Tuning a minibinder against an AbrB family transcriptional regulator

The target, an AbrB family regulator from Desulfurococcaceae (possibly one domain of it): MPATIEETVKVDQKGRITIPIAVRELFDIREGMYLLMIADKEAREIKLVPLPVAAKLAKLKLLVEDRTGVLAELTRFIAGYNVDIVSTKCVVLKREELGECEMIVDISKTGWADPSVIVGELRKLEPVKNVELVQLSV

The starting design, an 82-residue minibinder: MKVVIKDSKEEALKELAEILKEIKGKRFRVLIEIINKETGYPRFQEYIGESDERIAKQVLDFAKEFLKNHNFKSMRISVIEE

Modelled complex:
């Protein structure tokens, strides 16, 4: 069954690469589409995640209480708005007191034109101490 | 680096729980990649810090909540010791 595709790509003088045609065909990657790039220095990996053309992405930085149940509560709340959580990264800043989570979300299925609406909703949650919106694309 | 791939929600959650017990008391980076069966799109969850029972329960409950309505294909769990 389907094999991985292995190809080498060369970075040019402007830092660009060409996604090989076999890869583009496999994932239906077309001109004008966005890819989410996730660079992980410790794993020494760069992942490119295809996104639907209609995706509306936002990056959120949340300061939250570091207590049992907070992550599940955030997930349940966000899913209730038809927000798709693409990525969540959480770090404990001060044990049993404060944590920081960065989330990449897609609001395309919410009916909202503006990703800042999710910020206002998240600020209503008791364990959420702060929320910042960081745009991923222009 | 330890990598485990499971293609059943139940087995994936059991393995995640076991891994979180194994790293208890140590500083780790745990990366969870969940593949959607219908679209093939990955979704990611990552924890960085010291592992204990409280954090293990949080991470596991987070994964369970996320998976409730997910059209699940597979989960890849990667553990990197720091």
């Amino acid at each position: 069954m389907p094999a991985t595709i292995e190809e080498t790509v060369k970075v040019d003088q402007k830092g660009r690469i060409t996604i090989p045609i076999a890869v583009r065909e496999l994932f239906d990657i077309r001109e004008g589409m966005y890819l989410l790039m996730i660079a992980d220095k410790e794993a020494r990996e760069i992942k490119l995640v295809p996104l639907p053309v209609a995706a509306k992405l936002a990056k959120l930085k949340l300061l939250v209480e570091d207590r049992t149940g907070v992550l599940a509560e955030l997930t349940r709340f966000i899913a209730g708005y038809n927000v798709d959580i693409v990525s969540t990264k959480c770090v404990v800043l001060k044990r049993e007191e404060l944590g920081e989570c960065e989330m990449i979300v897609d609001i395309s299925k919410t009916g909202w034109a503006d990703p800042s609406v999710i910020v206002g909703e998240l600020r209503k949650l008791e364990p959420v101490k702060n929320v910042e919106l960081v745009q991923l694309s222009v | 680096m330890k990598v485990v791939i499971k293609d059943s929600k139940e087995e994936a959650l059991k393995e995640l729980a076991e891994i979180l017990k194994e790293i208890k008391g140590k500083r780790f980076r745990v990366l969870i990649e969940i593949i959607n069966k219908e679209t093939g799109y990955p979704r990611f969850q990552e924890y960085i810090g010291e592992s204990d029972e409280r954090i293990a329960k949080q991470v596991l409950d987070f994964a369970k909540e996320f998976l409730k309505n997910h059209n699940f294909k597979s989960m890849r769990i990667s553990v990197i010791e720091e």

The site centres on a target strand running from Asp84 to Val92. The binder lays its third strand alongside, pairing backbone to backbone through Phe44, Glu46 and Ile48, while its second helix rests against the target helix that carries Leu71, Ala72, Thr75 and Arg76. Charged target residues, including Asp40, Lys47, Asp66 and Arg95, line the edges.

All structures and binding effects described here come from prediction, not measurement. Each trial starts from the best design so far, called the parent, and is compared with it.

Trial 1 is Q45N, in the binder's pairing strand, where Gln45 only grazes the target's Thr88. The predicted binding outcome is a wash. The shorter Asn45 forms a hydrogen bond to Thr88, but that may do little more than replace a bond to water. The change is not kept.

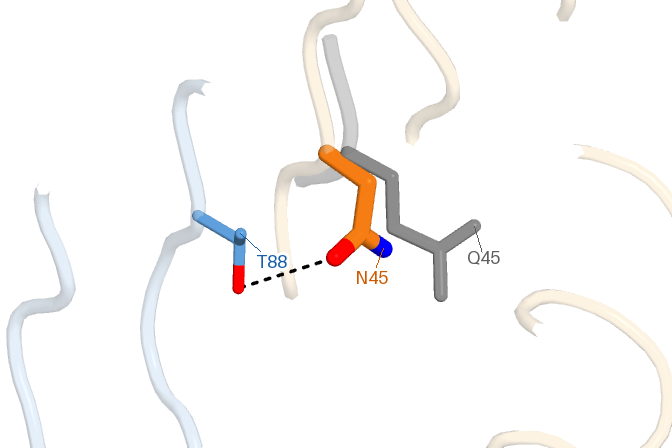
Q45N beside the target's Thr88, with the old side chain in gray, the new one in orange and target residues in blue. In every panel, a dashed line is a polar contact in that particular model; the text goes by what most predictions agree on, which may be fewer bonds.

Trial 2 is E46L. The binder's Glu46 makes backbone hydrogen bonds to the target's Thr88 and Cys90 and leans on Lys89. Following the change, the modelled complex is about equally stable. Leu46 preserves all of these contacts, which suggests that backbone pairing and a side chain able to lie along the lysine matter more here than charge. The parent stays.

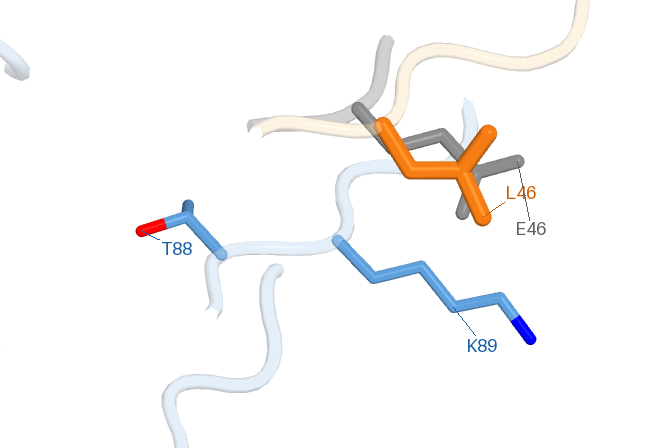
E46L with the target's Thr88 and Lys89.

Trial 3 combines E33W, Y47S and E65Q. In the parent, Glu33 forms a salt bridge with the target's Lys47, Tyr47 rests on its Val92, and Glu65 lies against its Ala72, Thr75 and Arg76, pairing with the arginine's charge. The changes leave the binder's predicted hold far looser. No reliable bound arrangement emerges, so there are no new contacts to read. Two acids and an aromatic ring disappear together, and the blame cannot be divided. The set is dropped.

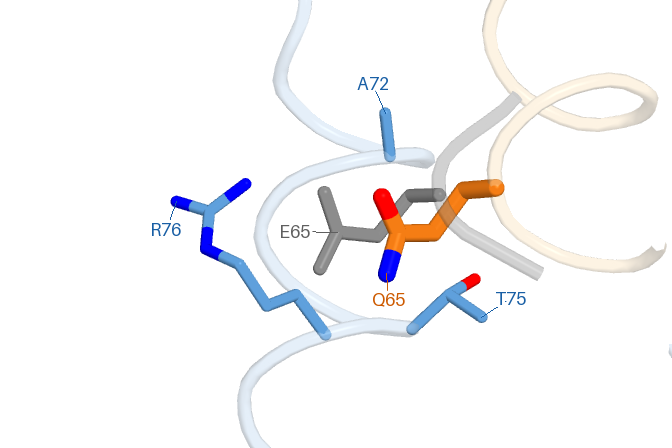
E65Q with the target's Ala72, Thr75 and Arg76.

Trial 4 is G49A, toward the end of the pairing strand, where Gly49 has no lasting contact with the target. The variant's computed affinity is higher than the parent's. The new methyl group sits on the target's Val92, and the binder gains hydrogen bonds from the Glu50 backbone to the target's Arg95 and from Gln58 to its Asp66. Alanine probably both covers a little hydrophobic surface and steadies a strand that glycine leaves flexible. G49A is carried forward in the new parent.

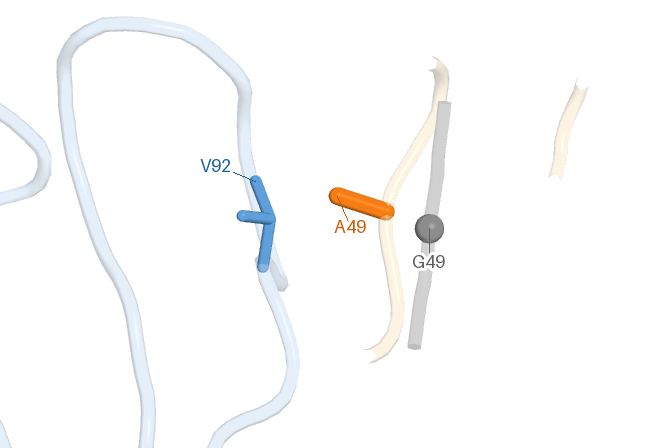
G49A with the target's Val92.

Trial 5 combines R43S, E46V and E65K. The binder's Arg43 pairs with the target's Asp84 and lies on Val86. Its Glu46, besides the backbone bonds, now has a salt bridge to the target's Lys89, and its Glu65 has one to the target's Arg76. The predicted result for binding is a large loss, and the binder cannot be placed with confidence. All three salt bridges lose their binder partner, and a lysine facing an arginine would be expected to repel, though no single change is isolated. None is kept.

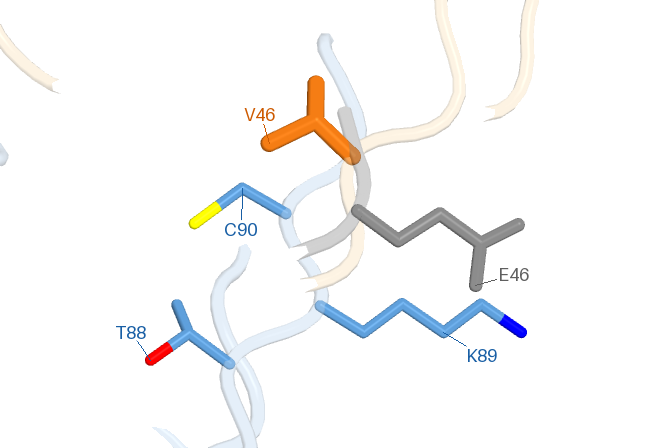
E46V with the target's Thr88, Lys89 and Cys90.

Trial 6 is H70F, in the loop after the binder's second helix. In this parent, His70 makes no consistent contact with the target. After the change, the complex is predicted to be about as stable as before. Phe70 finds no partner either, which may explain the indifference. The salt bridge from Glu46 to the target's Lys89 and the bond from Glu50 to its Arg95 drop out at no evident cost. His70 stays.

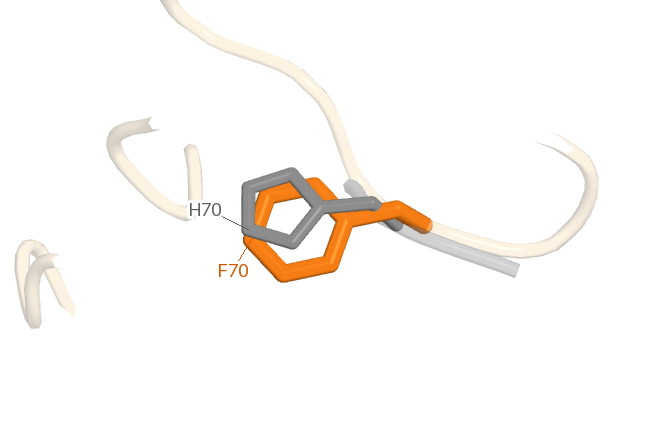
H70F, with no target residue close enough to be drawn.

Trial 7 brings E46V, Y47F and A49L, all in the pairing strand. Glu46 holds the target's Thr88, Lys89 and Cys90, Tyr47 now nestles against its Leu71, Cys90 and Val92, and Ala49 sits on Val92. Together the changes leave the modelled hold looser. Val46 has no persistent contact, even through its backbone, Phe47 moves over to Lys89, and Leu49 just brushes Val92. The binder's Phe44, Gln58 and Phe62 add some packing, but Pro42 leaves the target's Val49, and Arg43 leaves its Asp84 and Val86. The strand appears to have slipped, for which any of the three could be responsible. The parent stands.

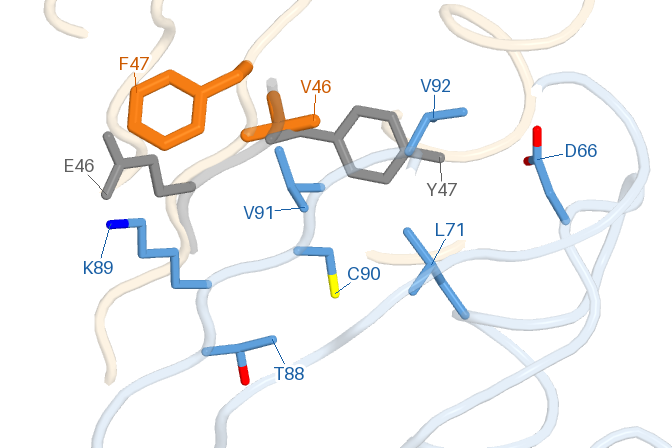
Y47F and E46V with the target's Leu71 and the strand from Thr88 to Val92.

Trial 8 is E46I alone, replacing the glutamate that bonds to the target's Thr88 and Cys90 backbone and pairs with Lys89. The variant's predicted affinity is far lower, and no dependable pose is found. Lost charge is an unlikely full explanation, since leucine was tolerated on the earlier parent and the salt bridge vanished harmlessly in trial 6. Isoleucine, like valine, branches right beside the backbone, and that shape may fit poorly here, even though such residues usually suit strands. Glu46 stays.

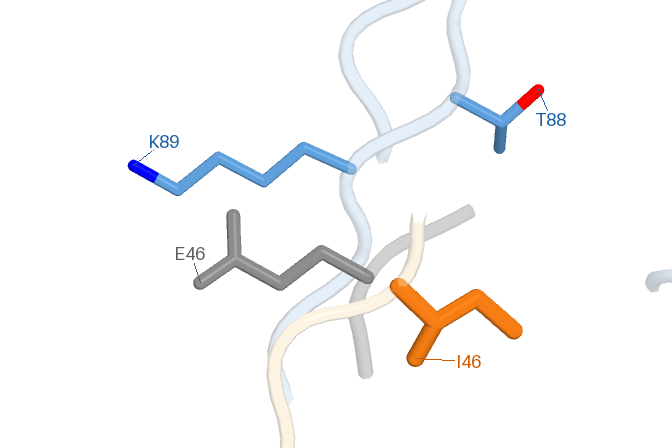
E46I with the target's Thr88 and Lys89.

Trial 9 is Y41N, at the start of the pairing strand, where the Tyr41 ring rests on the target's Pro52. In binding terms, the computed outcome is a draw. Asn41 makes no regular contact, and the salt bridge between the binder's Glu46 and the target's Lys89 lapses again. The ring's contact at this edge of the site seems to contribute little. The change is not adopted.

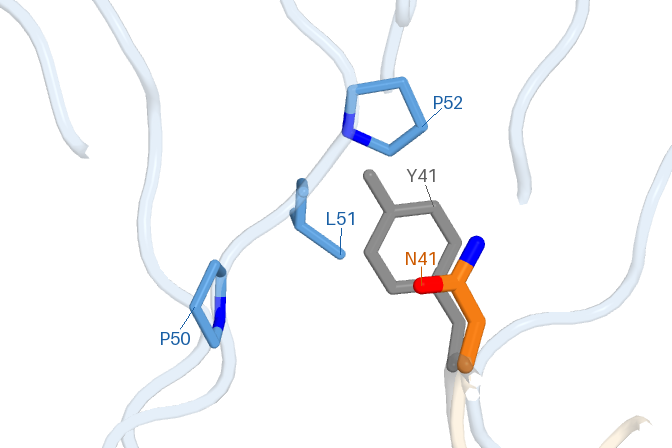
Y41N with the target's Pro50, Leu51 and Pro52.

Trial 10 is E65F, in the binder's second helix. Glu65 lies across the target's Ala72, Thr75 and Arg76 and forms a salt bridge with the arginine. Following the change, the modelled complex is far less stable. Phe65 touches the same three residues but cannot make the salt bridge. Elsewhere the binder's Gln45, Arg54 and Gln58 gain polar contacts, while Glu46, Glu50 and Lys57 each lose a contact. Since the local packing survives, the missing charge is the likely cause, in keeping with the glutamine and lysine in trials 3 and 5. Glu65 is retained.

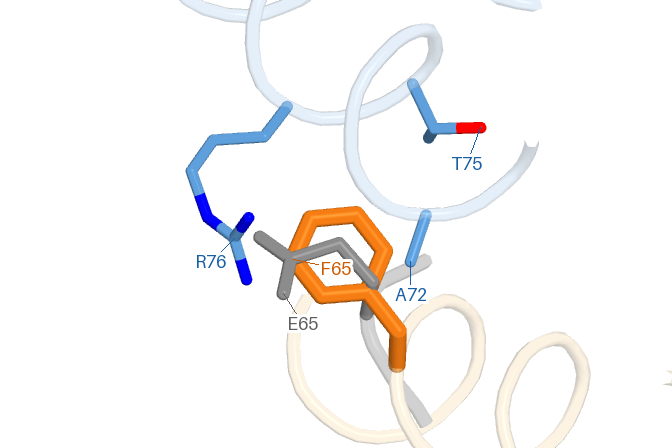
E65F with the target's Ala72, Thr75 and Arg76.

Trial 11 is R43D. The binder's Arg43 lies along the target's Val86 and pairs with Asp84. The change leaves the predicted grip far looser, with no trustworthy pose. Aspartate is probably too short to cover the valine, and it sets a negative charge near another. Serine, in trial 5, also lacked the length and positive charge. Arg43 remains.

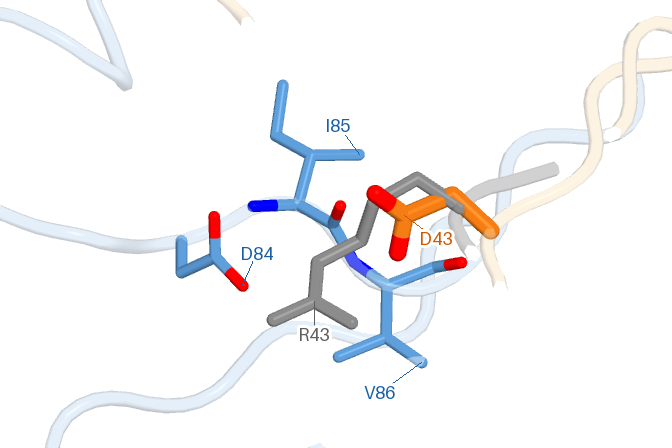
R43D with the target's Asp84, Ile85 and Val86.

Trial 12 combines N69A in the second helix, S78T in the fourth strand and E82Q at the binder's C-terminus. None of the three old residues keeps up a contact with the target. This variant's modelled affinity is higher than the parent's. Gln82 hydrogen-bonds to the target's Glu42, Ala69 lightly touches its Ala79, and Thr78 still makes no contact. The binder's Tyr41, Gln58 and Phe62 newly reach the target's Pro50, Gly69 backbone and Cys90, respectively, while Glu46 loses its salt bridge and Tyr47 leaves Val92. Removing an acid near Glu42 may help, as may alanine's preference for helices and threonine's for strands, but the credit cannot be assigned. All three are carried forward.

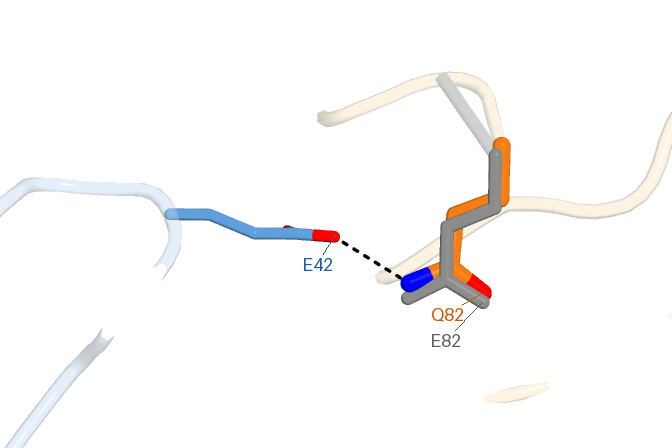
E82Q with the target's Glu42.

Trial 13 is Y47F alone. In this parent, the binder's Tyr47 is seated against the target's Leu71 and Cys90. The predicted outcome for binding is a loss. Phe47 keeps both contacts and adds Val92, but the binder's Gln58 loses its bond to the target's Gly69 backbone. The hydroxyl may help organize this polar corner, although the contacts show no direct partner for it and do not fully explain the result. Tyr47 stays.

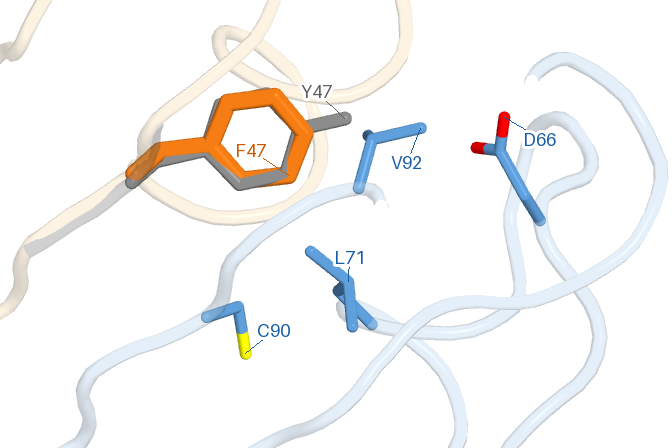
Y47F with the target's Asp66, Leu71, Cys90 and Val92.

Trial 14 combines R29Y, E46I and A69W. The binder's Arg29 makes salt bridges to the target's Asp40 and Glu42, Glu46 pairs with the target strand and leans on Lys89, and Ala69 skims the target's Ala79. With these changes, the computed complex is much less stable. Tyr29 touches and hydrogen-bonds to Asp40 but replaces neither salt bridge, Ile46 keeps the glutamate's contacts, and Trp69 settles on Ala79. The binder's Phe66 reaches the target's Ile85, while Phe62 leaves Cys90 and His70 loses a bond it has in this parent to the Ile85 backbone. E46I was already costly alone, so the other two cannot be judged separately. The set is discarded.

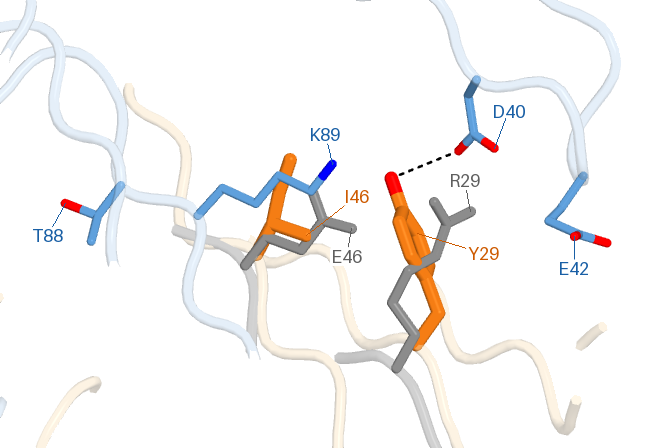
E46I and R29Y with the target's Asp40, Glu42, Thr88 and Lys89.

Trial 15 is D61E, in the second helix, where Asp61 makes only glancing contact with the target's Thr68 and Ala72. The change leaves the predicted hold about as it was. The longer Glu61 reaches the backbone of the target's Gly69, but as in trial 1, an added hydrogen bond brings no clear benefit, perhaps because fixing a flexible side chain has its own cost. The parent is unchanged.

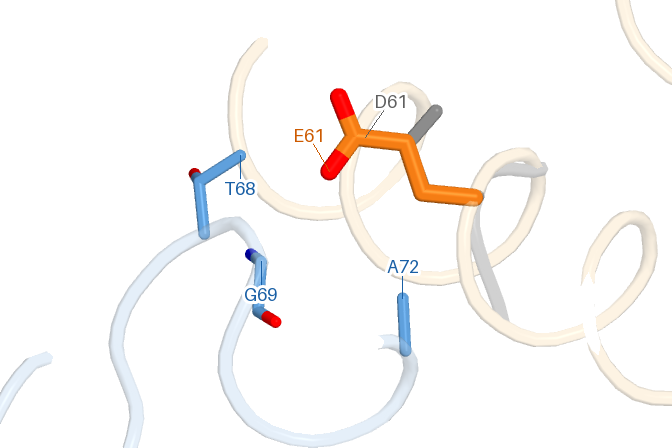
D61E with the target's Thr68, Gly69 and Ala72.

Trial 16 combines R43Y, E46Y and Q58Y. Arg43 holds the target's Asp84 and Val86, and Glu46 its Thr88, Lys89 and Cys90. Gln58 hydrogen-bonds to the target's Asp66 and Gly69 backbone while resting on Thr68 and Leu71. The variant's expected affinity is far lower, and the binder finds no convincing position. Losing Arg43 could suffice, given trial 11, but three bulky rings might also crowd the interface. None is kept.

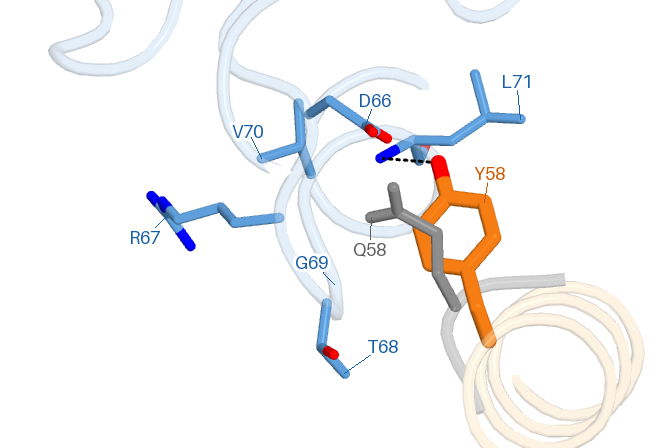
Q58Y with the target's residues from Asp66 to Leu71.

Trial 17 is Q58W, replacing the glutamine that bonds to the target's Asp66 and Gly69 and lies on Thr68 and Leu71. The modelled binding outcome is a large loss. Trp58 spreads over the target's Arg67, Thr68, Leu71 and Val92 and bonds to the Arg67 backbone, but both original hydrogen bonds are gone. Farther away, the binder's Tyr41 comes off the target's Pro50, Glu65 stops packing on Arg76, and His70 loses its bond to Ile85. The large ring probably pushes the binder out of its seat, as tyrosine may have done in trial 16. Gln58 stays.

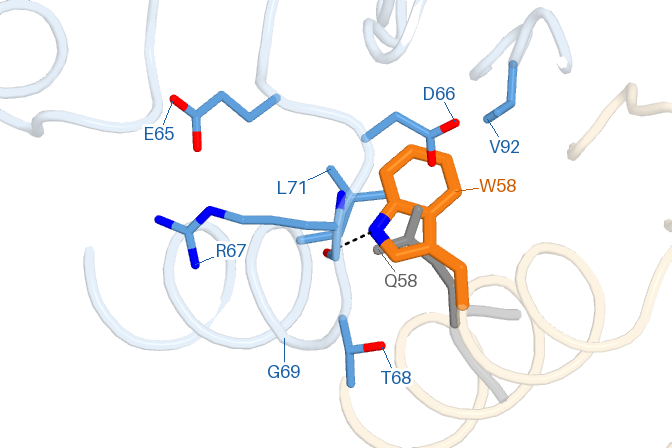
Q58W with the target's Asp66, Arg67, Thr68, Gly69, Leu71 and Val92.

The best design is the one from trial 12, carrying G49A, N69A, S78T and E82Q. It has a confidently modelled interface and is predicted to bind far better than the starting design.

Its sequence: MKVVIKDSKEEALKELAEILKEIKGKRFRVLIEIINKETGYPRFQEYIAESDERIAKQVLDFAKEFLKAHNFKSMRITVIEQ

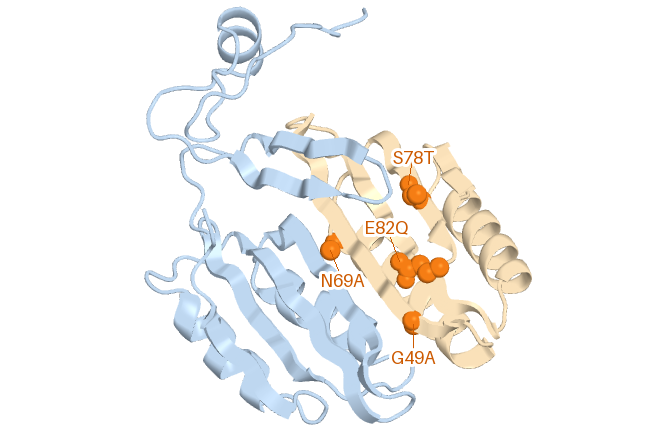
The final complex, with the target in pale blue, the binder in pale orange and side chains that differ from the start as orange spheres.

The predictions favor a binder that pairs with the target's Val86 to Val92 through the backbones of residues 44, 46 and 48, with alanine over glycine at 49 to meet Val92. Binder position 46 prefers glutamate, or leucine on the starting design, and position 47 prefers tyrosine to phenylalanine against the target's Leu71 and Cys90. The binder's Phe44, Ile48 and Phe62 supply hydrophobic packing, though none was varied.

Around that core, the predictions favor a long positive side chain at binder position 43 for the target's Asp84 and Val86, an acid at 65 for its Arg76, and a slim polar glutamine at 58 for its Asp66 to Gly69 loop. Ala69, Thr78 and Gln82 are supported as a group. The binder's Arg29 and Glu33 complement nearby target charges but were never changed alone, while positions 41, 45, 61 and 70 tolerated the one substitution tried at each. The changes to avoid are removing or reversing the charges at 43 and 65, branching beside the backbone at 46, and a bulky ring at 58, even where the replacement touches more of the target.